Researcher: The starting design is a 94-residue minibinder against Pseudomonas (d)CMP kinase. How does it sit?

Target: MSTTRIGIDGIDGAGKSTLAREVSEALGLPCISLDSFVEKDMKGYVEHIDYLKLKATLEKFEGYVVEGVCLRQVLRRIQLAPAVNNIKRVQHGVWSDEANLDISEPVDVVLARERELASLFSISLVSNLGLAEEVIRYHAEFRPHNHADVTYVAAH

Starting binder: GIVRIKVKVKSKEVLKELYQMRRYIPPKKKYARKEGEYYVFEVIYDLSREVTEEYKKLFDKYIEILEKVKNKEISDKEALKELRKLAEEAKKLQ

The predicted pose of the binder on its target:
């Protein structure tokens, strides 16, 4: 029985769903998207995942491919993160989440700057920026760009 | 190498398009603020990593647009048109 558990991390547009399907097909593993567990029409991602359902789904299989945004944080909340090997997809020498790699400043400084940007577009006042805040905090804590188990270099 | 460019624009639509370019050409840092009647947009790029020739061409076109805006060589309307054209080209690289 397979114990292979593969994670593919990144924001939308990162090619993670395509890579996840290719790996799933090559290894004969179920392919699970975190997006399927996110409550619709909510701002944000990590705080709106149905964690009970996600955990139950993943635990049905000994092996799987799971892809999503803030993946390592989500998996940590259901105590599955250590068991998952992470693949980082790079295309043209660039990783999709690279814009969130500024770890040279405290996260609160980065967030204050992002809030100033958001205010210029007349976005409603909220205590957080939803998904943008989640992604920034995720990169500051989990540093996924530096902690992939495998780097996949996409052709083109 | 580090590339820093700061531009001032009156059009919020241009500012929005500049911000949206982060999806295709991710900066190391980005800043924006309002100064009187202008929006100030500043980006910092780190070019120390190796990228493909296709990405480098896209990056160079973007920097050229930013320089023209910085030097007032094109209007906000012209900049918006050029940025939208570049964004379409960038989508093909995805």
């Amino acid at each position: 029985m397979s114990t292979t558990r593969i994670g593919i991390d990144g924001i939308d547009g990162a090619g993670k769903s395509t890579l996840a399907r290719e790996v799933s097909e090559a290894l004969g593993l179920p392919c699970i998207s975190l997006d399927s567990f996110v409550e619709k029409d909510m701002k944000g991602y990590v705080e709106h995942i149905d964690y009970l359902k996600l955990k139950a789904t993943l635990e049905k299989f000994e092996g799987y491919v799971v892809e999503g945004v803030c993946l390592r944080q989500v998996l940590r909340r259901i105590q599955l993160a250590p068991a998952v090997n992470n693949i980082k997809r790079v295309q043209h020498g660039v990783w999709s989440d690279e814009a969130n790699l500024d770890i040279s400043e405290p996260v609160d400084v980065v967030l204050a700057r992002e809030r100033e940007l958001a205010s210029l577009f007349s976005i409603s006042l909220v205590s957080n920026l939803g998904l943008a805040e989640e992604v920034i905090r995720y990169h500051a804590e989990f540093r996924p760009h530096n902690h992939a188990d495998v780097t996949y270099v996409a052709a083109h | 190498g580090i590339v820093r460019i700061k531009v001032k624009v009156k059009s919020k639509e241009v500012l929005k398009e500049l911000y949206q370019m982060r999806r295709y050409i991710p900066p190391k840092k980005k800043y924006a603020r309002k100064e009187g009647e202008y929006y100030v947009f500043e980006v910092i790029y780190d070019l120390s990593r190796e990228v493909t020739e296709e990405y480098k061409k896209l990056f160079d076109k973007y920097i050229e647009i930013l320089e023209k805006v910085k030097n007032k060589e094109i209007s906000d309307k012209e900049a918006l048109k050029e940025l939208r054209k570049l964004a379409e080209e960038a989508k093909k690289l995805q």

Modeller: All structures and outcomes here are computed, with no affinity measured. The binder's Leu15, Lys16, Tyr19 and Tyr39 cover a hydrophobic helical patch formed by target Leu117, Leu120 and Phe121. Its Pro26, Thr52, Tyr55 and Leu93 meet a target loop at His92 and Val94.

Researcher: What does arginine 49 to threonine do, in a binder loop?

Modeller: It is predicted to be neutral and is not kept. Threonine gives up a salt bridge to target Glu98, which suggests that pairing is dispensable.

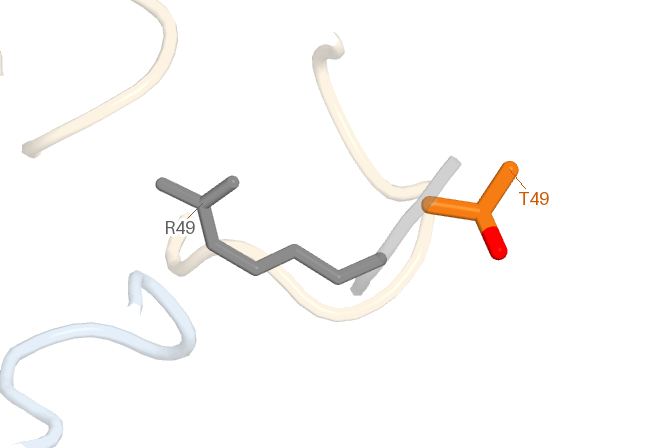
Arginine 49 to threonine, with the old side chain gray and the new orange; target residues, blue in close-ups, are too distant to appear. Here and below, any dashes link polar atoms that lie close in one sampled model; the discussion ignores those that don't recur across predictions.

Researcher: And lysine 29 to tryptophan, threonine 52 to lysine and tyrosine 55 to aspartate?

Modeller: This mutant is predicted to bind worse. Lys29 paired with target Glu105, Thr52 hydrogen-bonded to target His92, and Tyr55 lay against target Val94. The mutant has no reliable placement, and any of the three could be responsible.

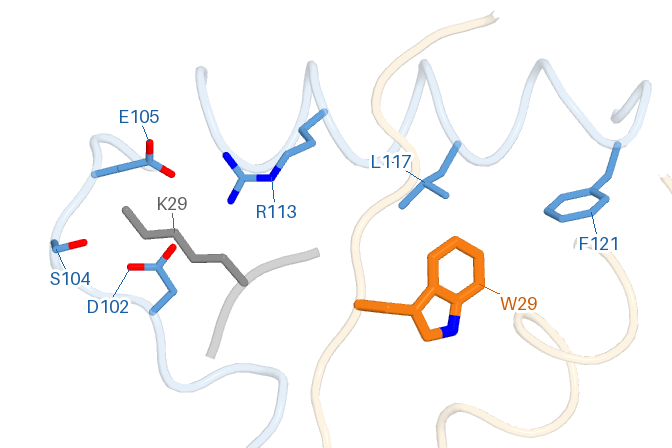
Lysine 29 to tryptophan, overlaid on the earlier pose near target Ser104 and Glu105.

Researcher: What about lysine 8 to arginine, lysine 30 to tyrosine and alanine 32 to proline?

Modeller: Together they are predicted to be beneficial, giving the best design so far. On strand 2, Lys30 formed a salt bridge with target Glu114. Tyr30 instead rests on target Ala99 and hydrogen-bonds to Asn100 and Glu114, plausibly exploiting both ring and hydroxyl. Pro32 meets target Leu117, which alanine only grazed, while Arg8 makes no lasting contact. The credit cannot be divided.

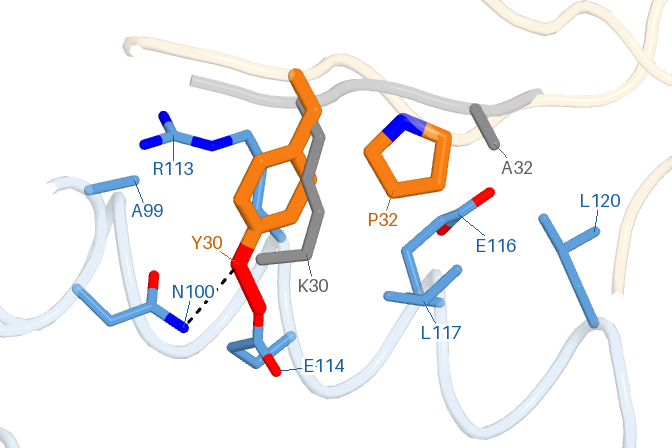
Lysine 30 to tyrosine and alanine 32 to proline, with target Ala99, Asn100, Glu114 and Leu117.

Researcher: How does glutamate 54 to leucine fare, in helix 2?

Modeller: It scores far below the best design so far. Glu54 has no persistent target contact, so the contacts don't explain why the modelled complex becomes uncertain.

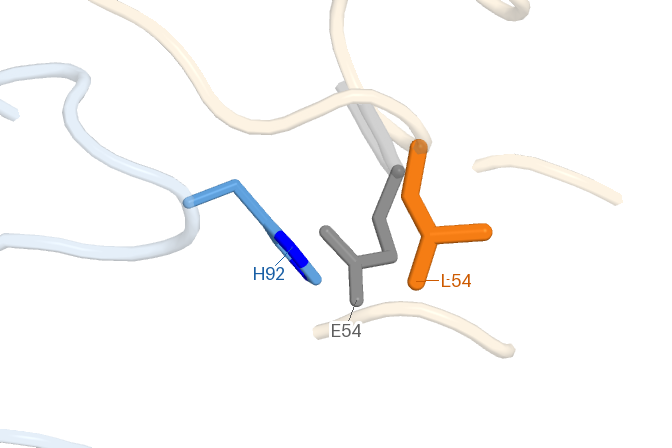
Glutamate 54 to leucine, near target His92.

Researcher: And threonine 52 to tyrosine?

Modeller: That is predicted to be strongly deleterious, leaving no dependable pose. The binder's loop hydrogen-bonds to target His92 here, including backbone to backbone. A bulky ring may prevent so close an approach.

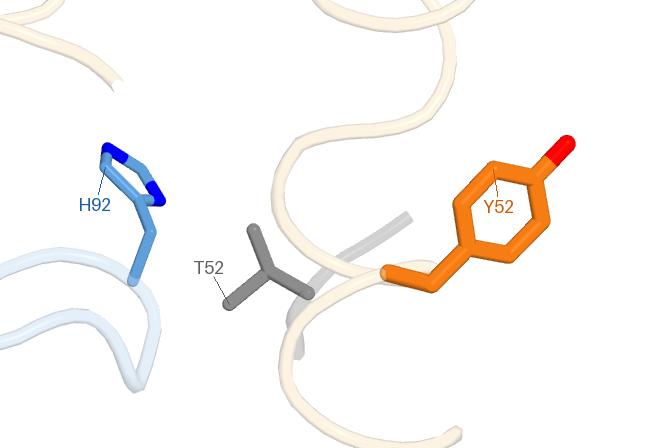
Threonine 52 to tyrosine, overlaid on the earlier pose beside target His92.

Researcher: What of lysine 12 to glutamate, tyrosine 39 to lysine and glutamate 54 to leucine?

Modeller: They are predicted to diminish binding sharply. Lys12 hydrogen-bonded to target Leu120's backbone and Tyr39 touched that same residue, but now the placement is unclear. Leu54 alone already causes a large drop, so the others cannot be judged.

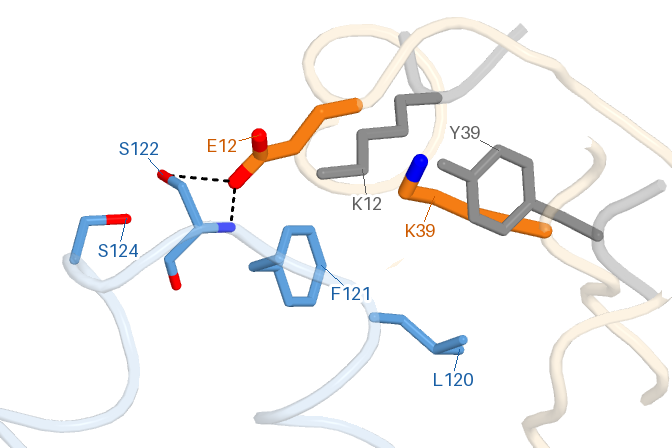
Lysine 12 to glutamate and tyrosine 39 to lysine, with target Leu120 and Phe121.

Researcher: Suppose we combine tyrosine 31 to leucine, arginine 49 to lysine and glutamate 54 to aspartate?

Modeller: The mutant scores about level and is set aside. Leu31 leans on target Arg113, which tyrosine only brushed, and Lys49 skims target Gly93 as arginine did. Asp54 stays off the interface; its tolerance, unlike leucine's, hints that this position prefers a polar or acidic residue.

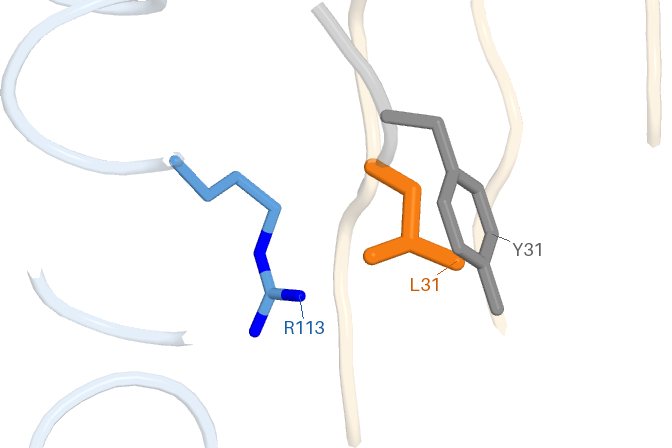
Tyrosine 31 to leucine, beside target Arg113.

Researcher: How about proline 32 to valine, serine 75 to aspartate and lysine 77 to glutamate?

Modeller: This mutant is predicted to bind better and becomes the best design so far. Val32 retains proline's contact with target Leu117, and valine generally suits a strand better. The two new acids make no stable target contact, so the source of the gain is unresolved.

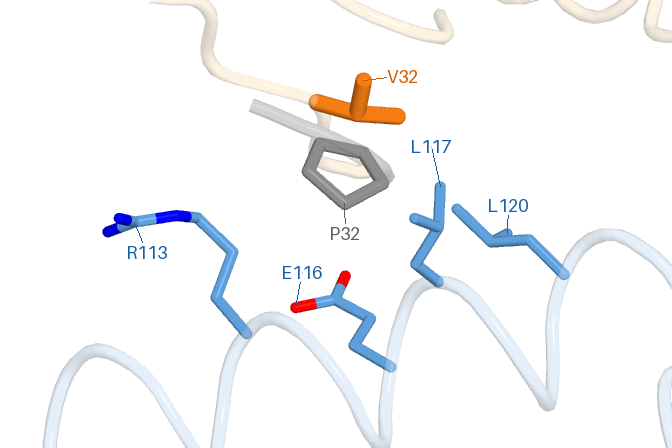
Proline 32 to valine, with target Arg113, Glu116, Leu117 and Leu120.

Researcher: And tyrosine 19 to methionine, lysine 28 to arginine and tyrosine 55 to methionine?

Modeller: The set is predicted to be highly deleterious, with no convincing docked arrangement. Tyr19 covered target Leu117 and Phe121, Tyr55 covered target His92 and Val94, and Lys28 paired with target Glu98. Flexible methionines may substitute poorly for flat rings, though no replacement is isolated.

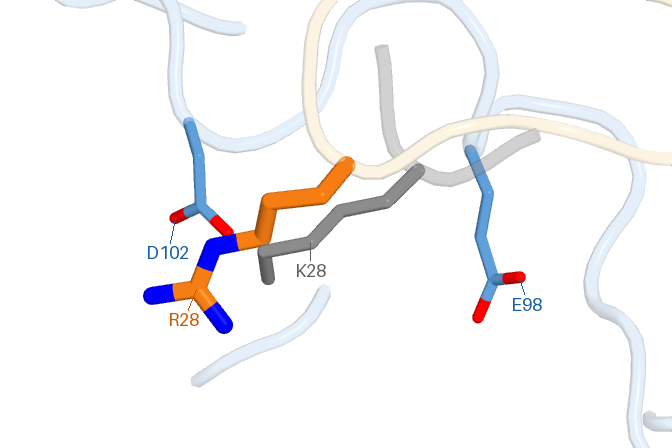
Lysine 28 to arginine, near target Glu98 and Asp102.

Researcher: What happens with phenylalanine 59 to arginine, in helix 2?

Modeller: It is predicted to boost binding and joins the best design so far. Neither side chain holds a target contact, so the effect seems indirect. Elsewhere, binder Lys29 gains a hydrogen bond to target Ala99's backbone and binder Val51 reaches target Val94, while binder Val32 leaves target Leu117.

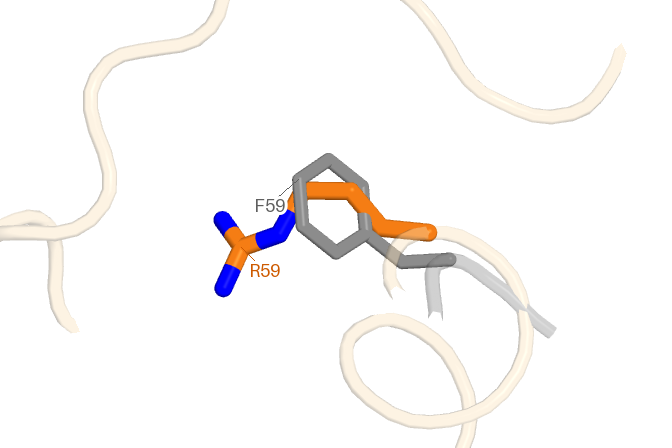
Phenylalanine 59 to arginine, with no target residue close enough to draw.

Researcher: And proline 27 to phenylalanine, in the loop before strand 2?

Modeller: It scores far below the best design so far. Like proline, the new ring only grazes the target around Ala99. Binder Lys29 switches its hydrogen bond from target Ala99 to Ser104, and binder Lys12 and Tyr30 gain some packing. Proline's rigidity may be what positions this loop.

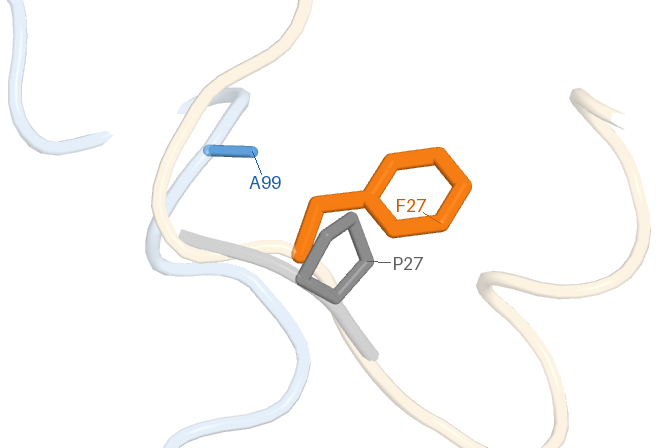
Proline 27 to phenylalanine, near target Ala99.

Researcher: What about arginine 8 to lysine, tyrosine 19 to phenylalanine and lysine 28 to glutamine?

Modeller: These are predicted to be neutral and are not adopted. Phe19 still covers target Leu117 and Phe121, suggesting the ring suffices. Gln28 replaces the salt bridge to target Glu98 with a hydrogen bond, and position 8 remains uninvolved. Binder Lys29 loses its bond to target Ala99 without an evident net cost.

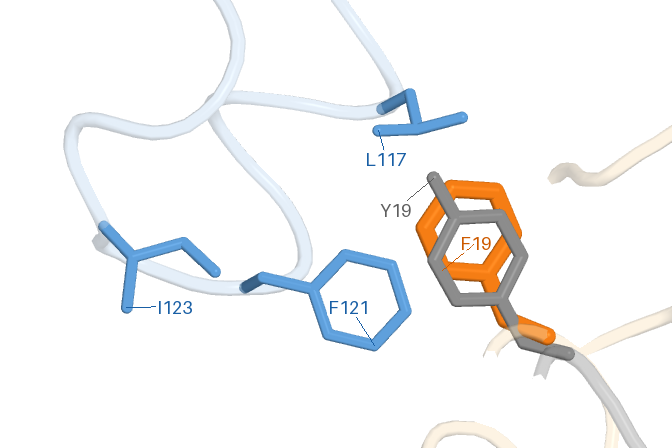
Tyrosine 19 to phenylalanine, with target Leu117, Phe121 and Ile123.

Researcher: And lysine 29 to valine on its own?

Modeller: That is predicted to diminish binding. Valine's side chain cannot hydrogen-bond to target Ala99 and scarcely reaches it. The previous mutant tolerates losing that bond, so lysine's length or charge near the target's acidic residues may also matter.

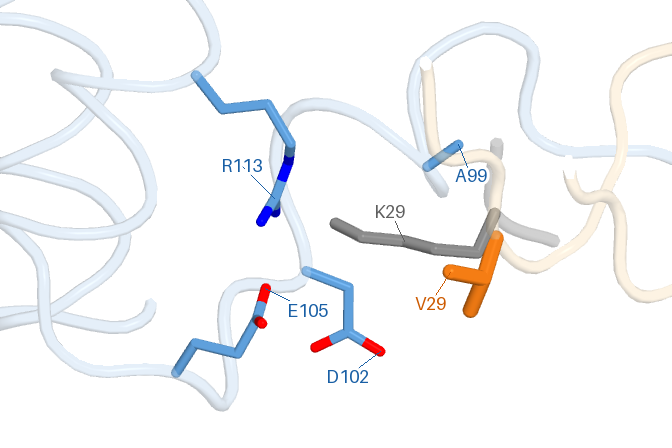
Lysine 29 to valine, with target Ala99, Asp102, Glu105 and Arg113.

Researcher: How do arginine 33 to tyrosine, glutamate 50 to glutamine and valine 51 to glutamine fare?

Modeller: They are predicted to leave binding about unchanged, so they are not retained. Positions 33 and 50 remain peripheral. Gln51 keeps valine's contact with target Val94 and adds Gly93. Binder Lys12 and Val32 also gain packing, without apparent benefit.

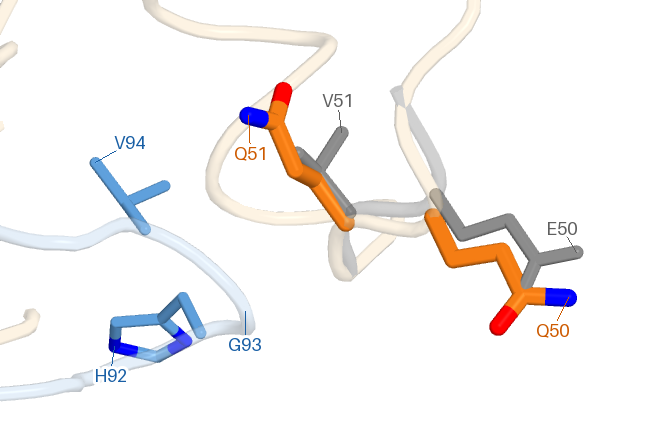
Valine 51 to glutamine and glutamate 50 to glutamine, beside target His92, Gly93 and Val94.

Researcher: What of leucine 15 to aspartate, proline 26 to tyrosine and tyrosine 55 to leucine?

Modeller: This mutant is predicted to bind much worse, and its position is poorly defined. Leu15 sat against target Phe121, a poor partner for an acid. Pro26 and Tyr55 both met target Val94, so altered shapes could disrupt that fit too. Their separate effects are unknown.

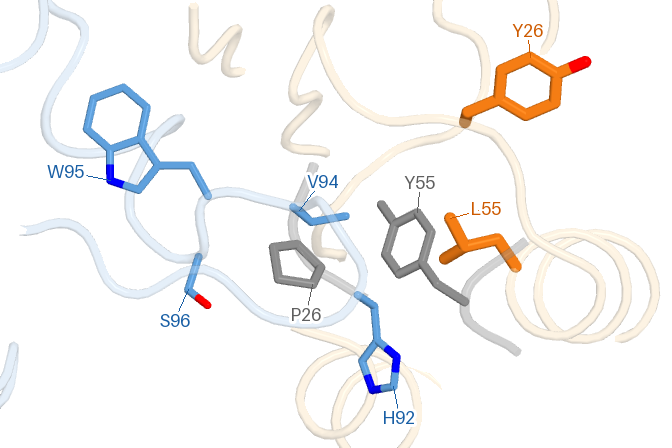
Proline 26 to tyrosine and tyrosine 55 to leucine, overlaid on the earlier pose at target His92, Val94 and Ser96.

Researcher: And proline 26 to valine, lysine 34 to glutamate and leucine 93 to alanine?

Modeller: The combination is predicted to be strongly deleterious. Yet all three keep their target partners: Val26 with Val94 and Ser96, Glu34 with Leu120, and Ala93, through its backbone, with His92. Binder Lys29 loses its hydrogen bond while packing increases on the target helix. These contacts don't account for the drop.

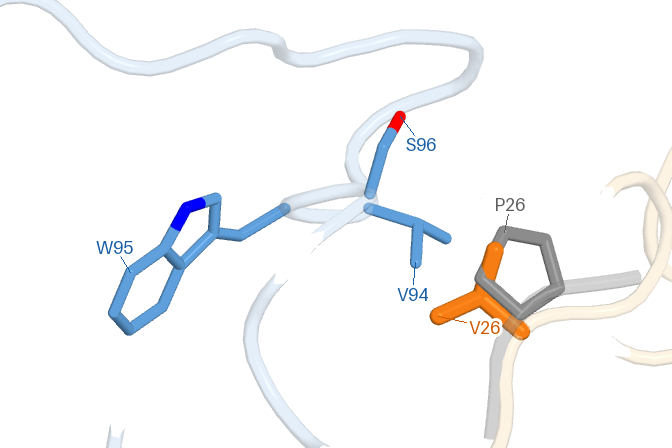
Proline 26 to valine, with target Val94, Trp95 and Ser96.

Researcher: What does tyrosine 55 to phenylalanine do?

Modeller: It is predicted to be neutral, so tyrosine stays. Phe55 still lies against target His92 and Val94, implying that the hydroxyl contributes little.

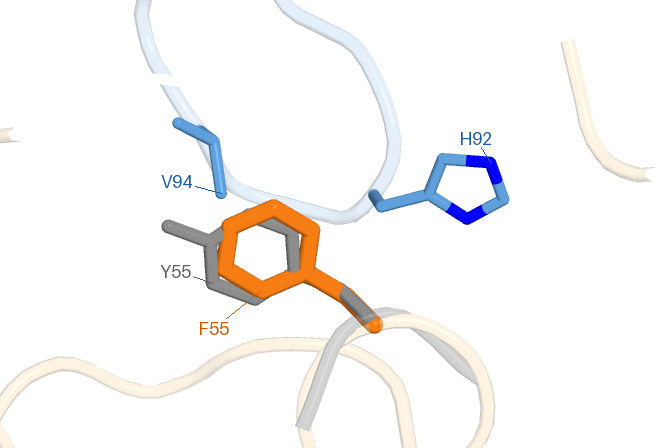
Tyrosine 55 to phenylalanine, beside target His92 and Val94.

Researcher: Which design is best overall?

Modeller: The one carrying Arg8, Tyr30, Val32, Arg59, Asp75 and Glu77. It scores far above the start, with a confidently predicted interface.

Final binder: GIVRIKVRVKSKEVLKELYQMRRYIPPKKYYVRKEGEYYVFEVIYDLSREVTEEYKKLRDKYIEILEKVKNKEIDDEEALKELRKLAEEAKKLQ

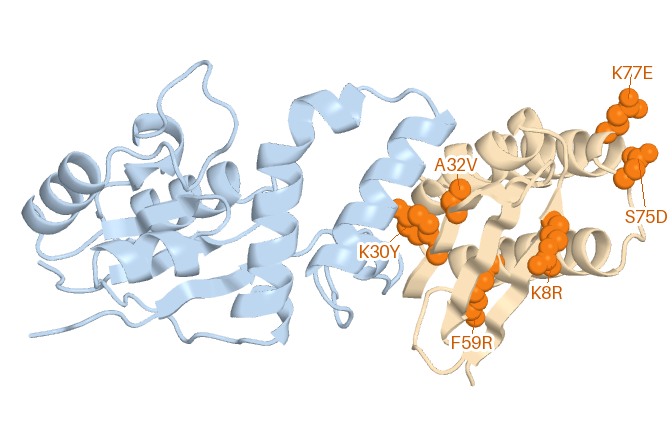
The final complex, with the target pale blue, the binder pale orange and side chains changed from the start as orange spheres.

Researcher: What does this target want from a binder?

Modeller: The predictions favor hydrophobic cover for target Leu117, Leu120 and Phe121, supplied by binder Leu15, Tyr39 and an aromatic ring at 19. At target His92 and Val94, they favor compact Thr52, with either tyrosine or phenylalanine fitting at 55. Near target Ala99 and Asn100, they favor Lys29 and Pro27, while Tyr30 and Val32 have support only in combinations. Off the interface, they prefer an acid at 54 and arginine at 59.

They argue against bulky rings at 27 or 52, valine at 29 and leucine at 54. More tentatively, they discourage charge at 15, nonaromatic residues at 19 or 55, and replacing Pro26.